# Nanobody variants against the antidote protein HigA

The target is the addiction module antidote protein HigA from Pseudomonadota.

Target sequence: MKNLEALHPGMVLKTMFLEPLKLSVYRVAKDIHVPQTRLSQIIAGERAITPDTALRLSKYFGLEEIFWLELQAVYDLAKQKALMKEELDAIQPFQPKNL

Starting nanobody, numbered sequentially along the chain: QVQLVESVGGLVQPGDSLRLSCAASGPGFDDYTMAWFRQVPGKEREFVSHIRPDGETNYADSVEGRFTISRDSAKRTVYLQMNTLAPEDTAAYYCAALRINWRDSGRGRAALSWGQGTLVTVSS

Backbone model:
Amino acid sequence: MKNLEALHPGMVLKTMFLEPLKLSVYRVAKDIHVPQTRLSQIIAGERAITPDTALRLSKYFGLEEIFWLELQAVYDLAKQKALMKEELDAIQPFQPKNL
Amino acid sequence: QVQLVESVGGLVQPGDSLRLSCAASGPGFDDYTMAWFRQVPGKEREFVSHIRPDGETNYADSVEGRFTISRDSAKRTVYLQMNTLAPEDTAAYYCAALRINWRDSGRGRAALSWGQGTLVTVSS
């Protein structure tokens, strides 16, 4: 099974940016002007990336502004779908009158 | 946009070696950081290794000294040589590509792409 949408954006931040670039959580938090605990929790998968944090990280790393929010939304949707699959399957799509 | 195709994995015994490859299609291979991740069912996906465009490599502690990542620009391919395999290395292995356009910060974009994954099983 391949469920790449379930990857928490904090793992991407840690393994594709911080570790390869040898950046500490302390250094990044200082440079983007957020509390260190915010980034630590994101990397641990305990905290979502909000629009505020996403904009700061995208600016810092030279990424498109939407980058982190797309990762977060994909993760959130994958997690939520797993929790409510049966409920979603019970919803019938709206069908306009047989037009 | 890059498409990634991993080689077929395999079933091996402890102590064996196996080489995975990941072919990238699309332009700009030399601008990507290429990486390998792995996932054991029921666990989080974990970082294995990456290789940056300048050739610098990094490894998770659990595989350092046993695994080697490399890239071949002519073949547009990244490799993972896995030596001294142990049952703990059993996982689905995923190739990933991250493109960072540092010089184009206003229009630059990172494209994060994943392969479909390939199963490596190390029997006990």

All structures and binding outcomes here are computed predictions, and none has been tested by experiment.

## R to P at position 52

The first variant replaces R52 in the binder's CDR2. Its original contacts are unknown because the starting design cannot be placed reliably on the target. Predicted affinity for the target is higher with the replacement.

P52 rests against target P20, which suggests that a compact, nonpolar ring suits this spot better than a long, charged side chain. This variant becomes the template, the best design so far and the basis for further replacements.

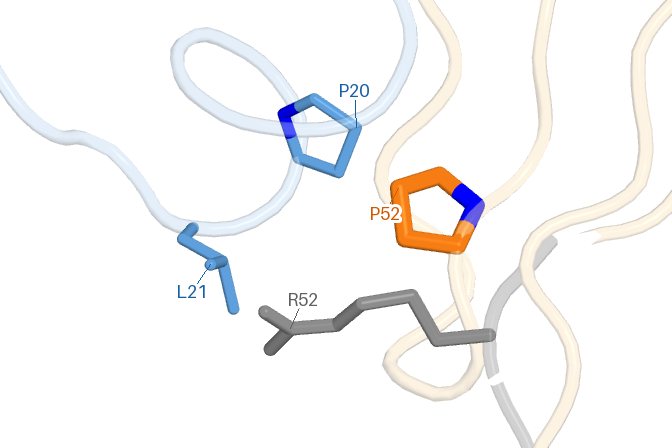
R to P at position 52 beside target P20 and L21, with the old side chain gray, the new one orange and target residues blue. These views use one predicted model apiece and draw its polar contacts as dashes; the text counts only contacts that most of the models share.

## T to Y at position 33 and L to I at position 98

In the template, T33 of CDR1 lies against target M16 and P20, and L98 of CDR3 against target M16 and F17. Per the model, binding falls sharply after these replacements.

No reliable binding position emerges. The large tyrosine ring may crowd the target helix, or isoleucine may fit it poorly. The template is kept.

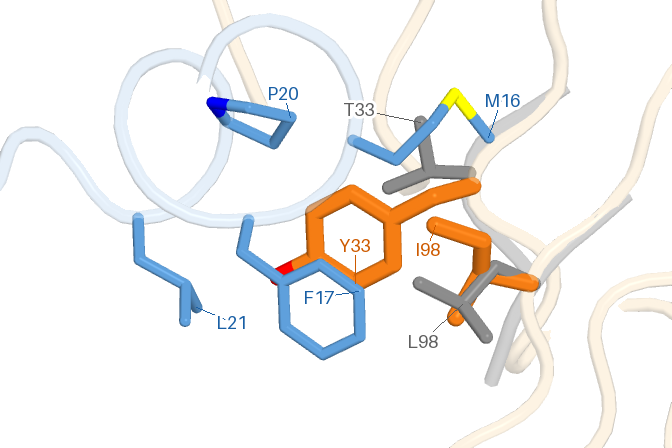
T to Y at position 33 and L to I at position 98, overlaid on the template's pose with target M16, F17, P20 and L21.

## P to W at position 52 and N to R at position 101

Binder P52 contacts target P20, while N101 in CDR3 only grazes target F61 and G62. The variant is a predicted regression from the template.

W52 brushes target F17, and R101 brushes target E64. Binder F37 loses target M11, D54 loses its salt bridge to K22, and N58 its hydrogen bond to E19. Tryptophan's bulk may displace CDR2, although R101 could also contribute. Neither replacement is retained.

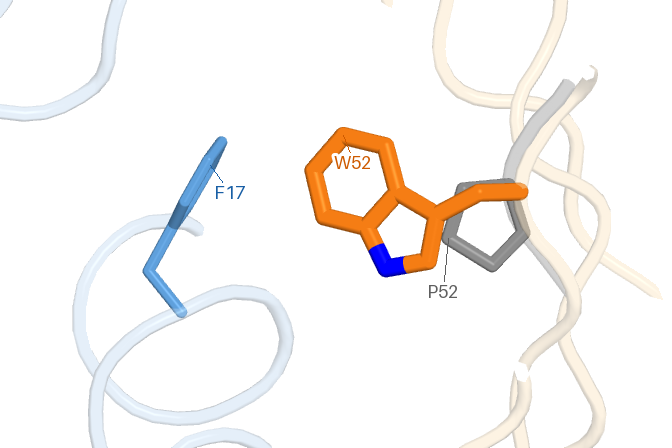
P to W at position 52 near target F17, with the old binder overlaid on the new pose.

## H to L at position 50 and R to D at position 103

H50 in CDR2 hydrogen-bonds to the backbone of target T15 and lies against target E19 and P20. R103 in CDR3 has no persistent target contact. The variant is expected to stick to the target far less tightly.

The model cannot dock it with confidence. Leucine's side chain cannot form histidine's hydrogen bond, a plausible cause, but the charge reversal at 103 may matter too. The template stands.

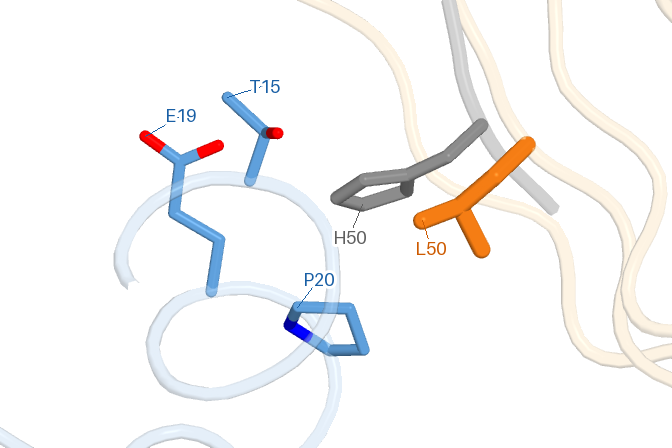
H to L at position 50 with target T15, E19 and P20.

## G to P at position 108 and A to M at position 110

Within CDR3, G108 makes no lasting target contact, and A110 only skims target L63. Together, the replacements make the nanobody bind far better in the prediction.

M110 nestles among target F17, L21, F61 and L63, and its backbone hydrogen-bonds to that of G62. P108 lightly touches target F61 and G62. Binder L112 gains target M16, while I100 loses F17 and L21, and R109 loses its close contact with E64. Methionine probably fills a hydrophobic patch beyond alanine's reach, and proline may stiffen the loop, but their effects are not separated. This variant is the new template.

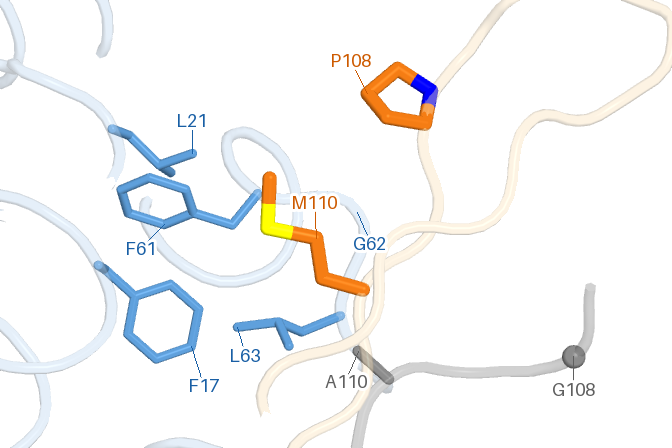
G to P at position 108 and A to M at position 110 with target F17, L21, F61, G62 and L63.

## E to Q at position 56 and L to I at position 112

E56 in CDR2 makes marginal contact with target K22, and L112 in CDR3 sits against target M16 and F67. The variant is predicted to bind much less tightly than the template.

Q56 hydrogen-bonds to target K22, and I112 keeps M16 and F67 while adding F17, so the contacts do not explain the drop. Lost negative charge or isoleucine's different branching may be responsible. Both replacements are discarded.

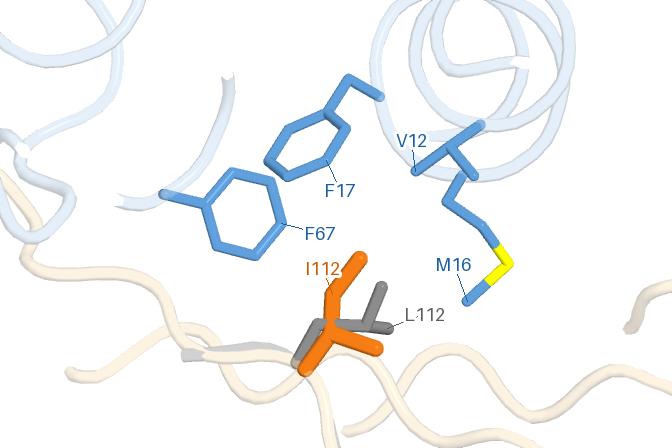
L to I at position 112 with target V12, M16, F17 and F67.

## R to E at position 109

R109 in CDR3 lies at the fringe of target G62 and E64. Modelled affinity is lower than the template's.

E109 grazes target F61 and G62 and no longer reaches E64. Repulsion between the glutamates is a likely reason, and R109 stays.

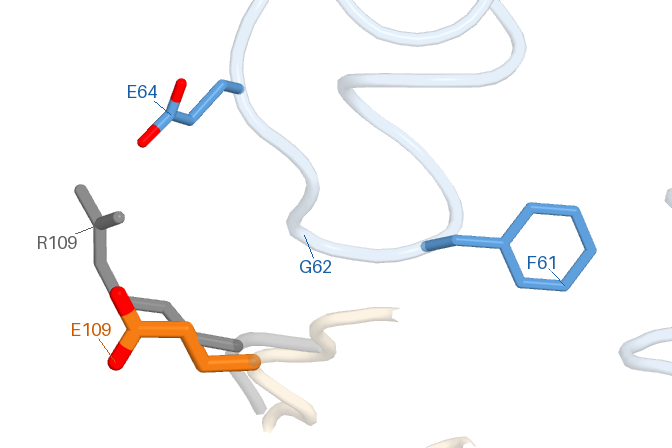
R to E at position 109 with target F61, G62 and E64.

## L to K at position 98 and L to A at position 112

Both binder leucines contact target M16, with L98 also meeting F17 and L112 meeting F67. Computed binding moves steeply downward.

No dependable complex is found. Lysine brings charge to a nonpolar surface and alanine covers less of it, and either could be disruptive. The template is unchanged.

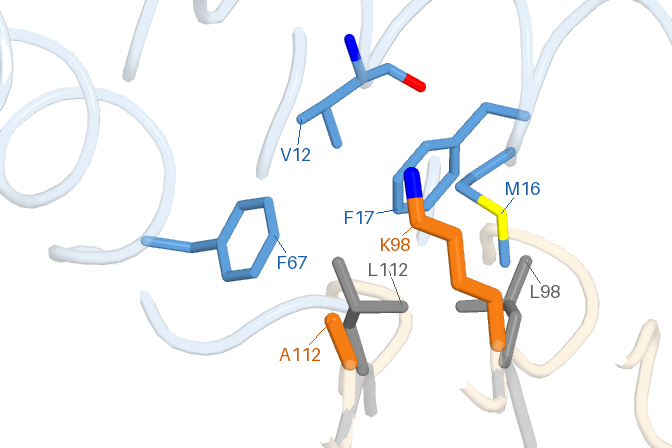
L to K at position 98 and L to A at position 112, overlaid on the template's pose with target V12, M16, F17 and F67.

## A to L at position 35 and L to V at position 98

A35 in CDR1 sits against target M16, and binder L98 against M16 and F17. The prediction is a large regression.

The variant's placement is uncertain. L35 may be too large for the space beside M16, and V98 may be too short to replace leucine. Neither is carried forward.

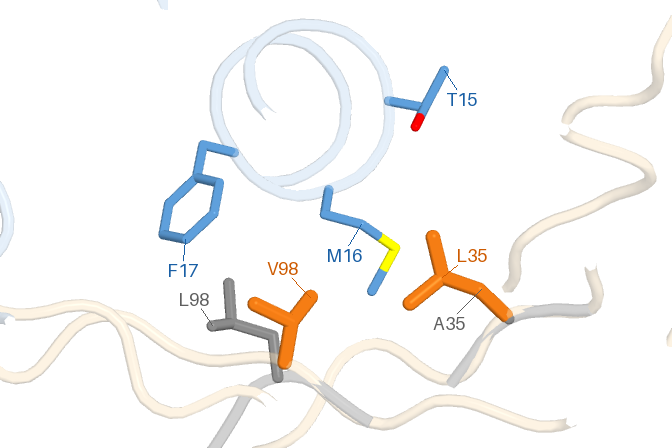
A to L at position 35 and L to V at position 98, overlaid on the template's pose with target T15, M16 and F17.

## L to F at position 98 and P to Y at position 108

Binder L98 covers target M16 and F17, while P108 skims target F61 and G62. This variant is expected to hold the target much more loosely.

The binder shifts, with F98 on target M16 and P20, and Y108 brushing L21, F61, G62 and L63. Binder I100 gains F17, M110 gains M16 and L112 gains L4, but T33 and P52 lose P20, and A35 loses M16. The added bulk may lift CDR1 and CDR2 off the helix. The template is retained.

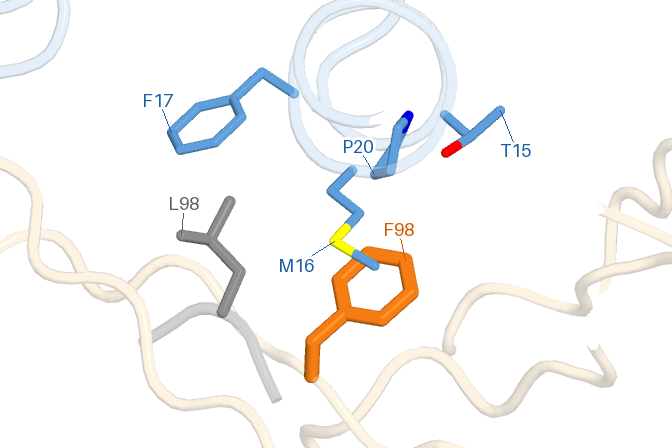
L to F at position 98 with target T15, M16, F17 and P20.

## T to E at position 33 and H to L at position 50

Binder T33 and H50 both contact target P20, and H50 also meets E19 and bonds to the T15 backbone. The replacements make predicted binding far worse.

The model settles on no clear arrangement. Both variants carrying L50 behave this way, which points toward histidine's hydrogen bond, though a charged E33 beside nonpolar P20 may also hurt. The template stands.

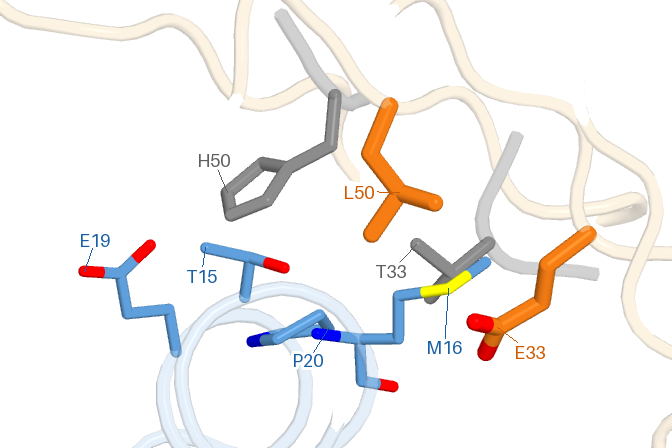
T to E at position 33 and H to L at position 50 with target T15, M16, E19 and P20.

## L to H at position 98

Here binder L98, which contacts target M16 and F17, is replaced alone. The variant binds far less tightly than the template, according to the model.

It cannot be positioned reliably. This isolates position 98 as sensitive, probably because a polar ring substitutes poorly for leucine on a hydrophobic surface. L98 is kept.

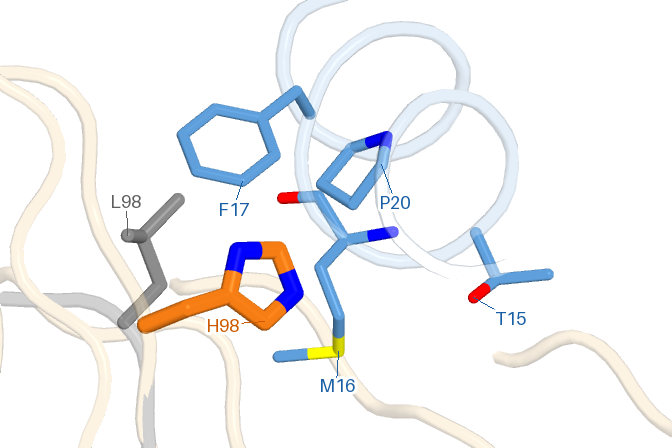
L to H at position 98, overlaid on the template's pose with target T15, M16, F17 and P20.

## A to I at position 97 and M to V at position 110

A97 in CDR3 grazes target M16. Binder M110 spans target F17, L21, F61 and L63 and bonds to the G62 backbone. Predicted affinity is much lower.

I97 still only grazes M16, and V110 keeps F17 and L63 but loses L21, F61 and the hydrogen bond. Binder I100 moves onto L21, and P108 onto F61 and G62. Valine seems too short for this patch, although I97 may share the blame. Neither replacement is adopted.

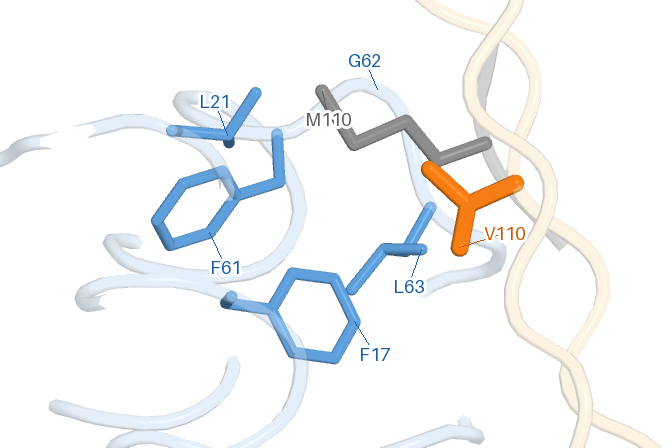
M to V at position 110 with target F17, L21, F61, G62 and L63.

## L to I at position 98 and P to G at position 108

Binder L98 lies on target M16 and F17, and P108 at the edge of target F61 and G62. Per the model, binding declines sharply.

No trustworthy pose results. Glycine may loosen CDR3, and isoleucine may alter its fit against the helix. The template remains.

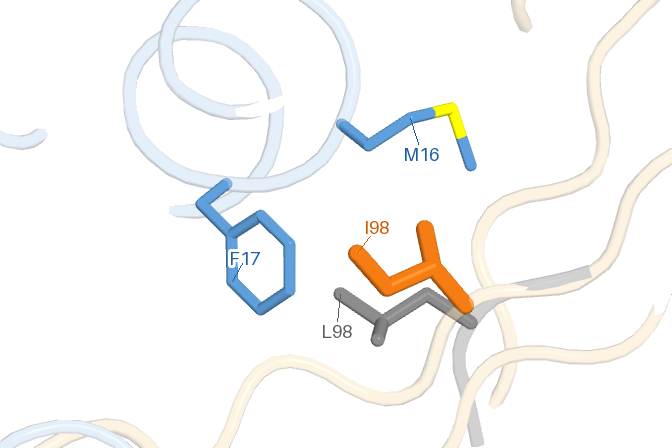
L to I at position 98, overlaid on the template's pose with target M16 and F17.

## T to V at position 33 and E to D at position 56

Binder T33 contacts target P20, and E56 only just reaches target K22. The variant is a predicted improvement on the template.

V33 keeps P20, and D56 forms a salt bridge with K22. Binder F37 loses target L7, and E44 loses a salt bridge to K79. Valine offers proline a nonpolar partner of threonine's size, and the shorter aspartate may position its charge better, so either could account for the gain. This variant becomes the template.

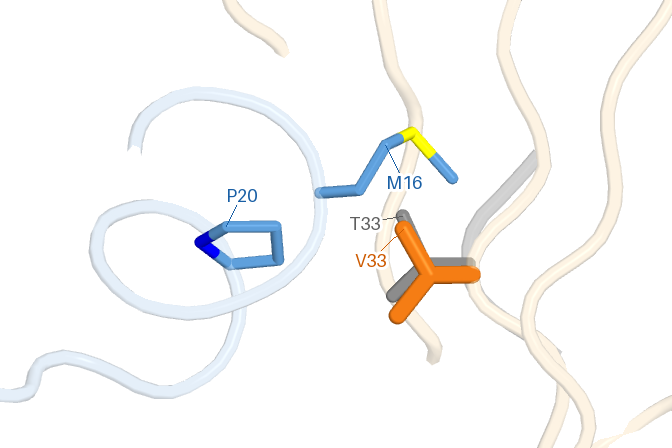
T to V at position 33 with target M16 and P20.

## L to I at position 98 and P to K at position 108

Binder L98 again contacts target M16 and F17, with P108 lightly touching target F61 and G62. The variant is expected to stick far less tightly.

I98 keeps leucine's partners, and K108 brushes target G62, L63 and E64. Binder F37 gains L7 and I100 gains L21, while E44 loses A6 and M110 loses L21. These exchanges do not clearly explain so large a fall, though either replacement might distort CDR3. The template is kept.

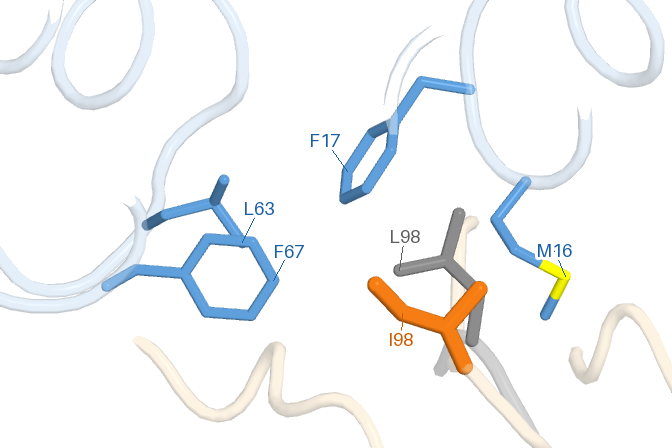
L to I at position 98 with target M16, F17, L63 and F67.

## Final design

The best design carries V33, P52, D56, P108 and M110. It has a confidently modelled interface and is predicted to bind far better than the starting nanobody.

Final sequence: QVQLVESVGGLVQPGDSLRLSCAASGPGFDDYVMAWFRQVPGKEREFVSHIPPDGDTNYADSVEGRFTISRDSAKRTVYLQMNTLAPEDTAAYYCAALRINWRDSGRPRMALSWGQGTLVTVSS

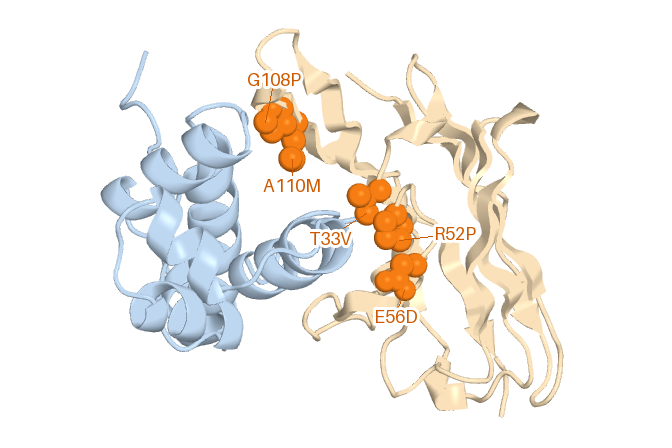
The whole final complex, with the target pale blue, the binder pale orange and side chains that differ from the start as orange spheres.

## What the predictions favor against HigA

The predictions favor close hydrophobic coverage of target M16 and F17 by binder L98, flanked on M16 by small A35, F37 and L112. A long, flexible nonpolar residue at binder position 110 suits the patch of target F17, L21, F61 and L63, with P108 nearby. Compact nonpolar residues at binder positions 33 and 52 suit target P20.

Polar contacts line the edge: binder H50 bonds to the target T15 backbone, N58 to E19, and D54 and D56 pair with K22. The framework also contributes, with F47 on target T15, E44 on A6 and Y75, and R45, Y94 and W114 along the target's N-terminal loop.

The predictions disfavor histidine at binder position 98 and glutamate at 109. Paired replacements, which are less conclusive, also argue against any other departure from L98, bulk at 33, 35 or 52, shortening M110, and replacing H50, P108 or L112.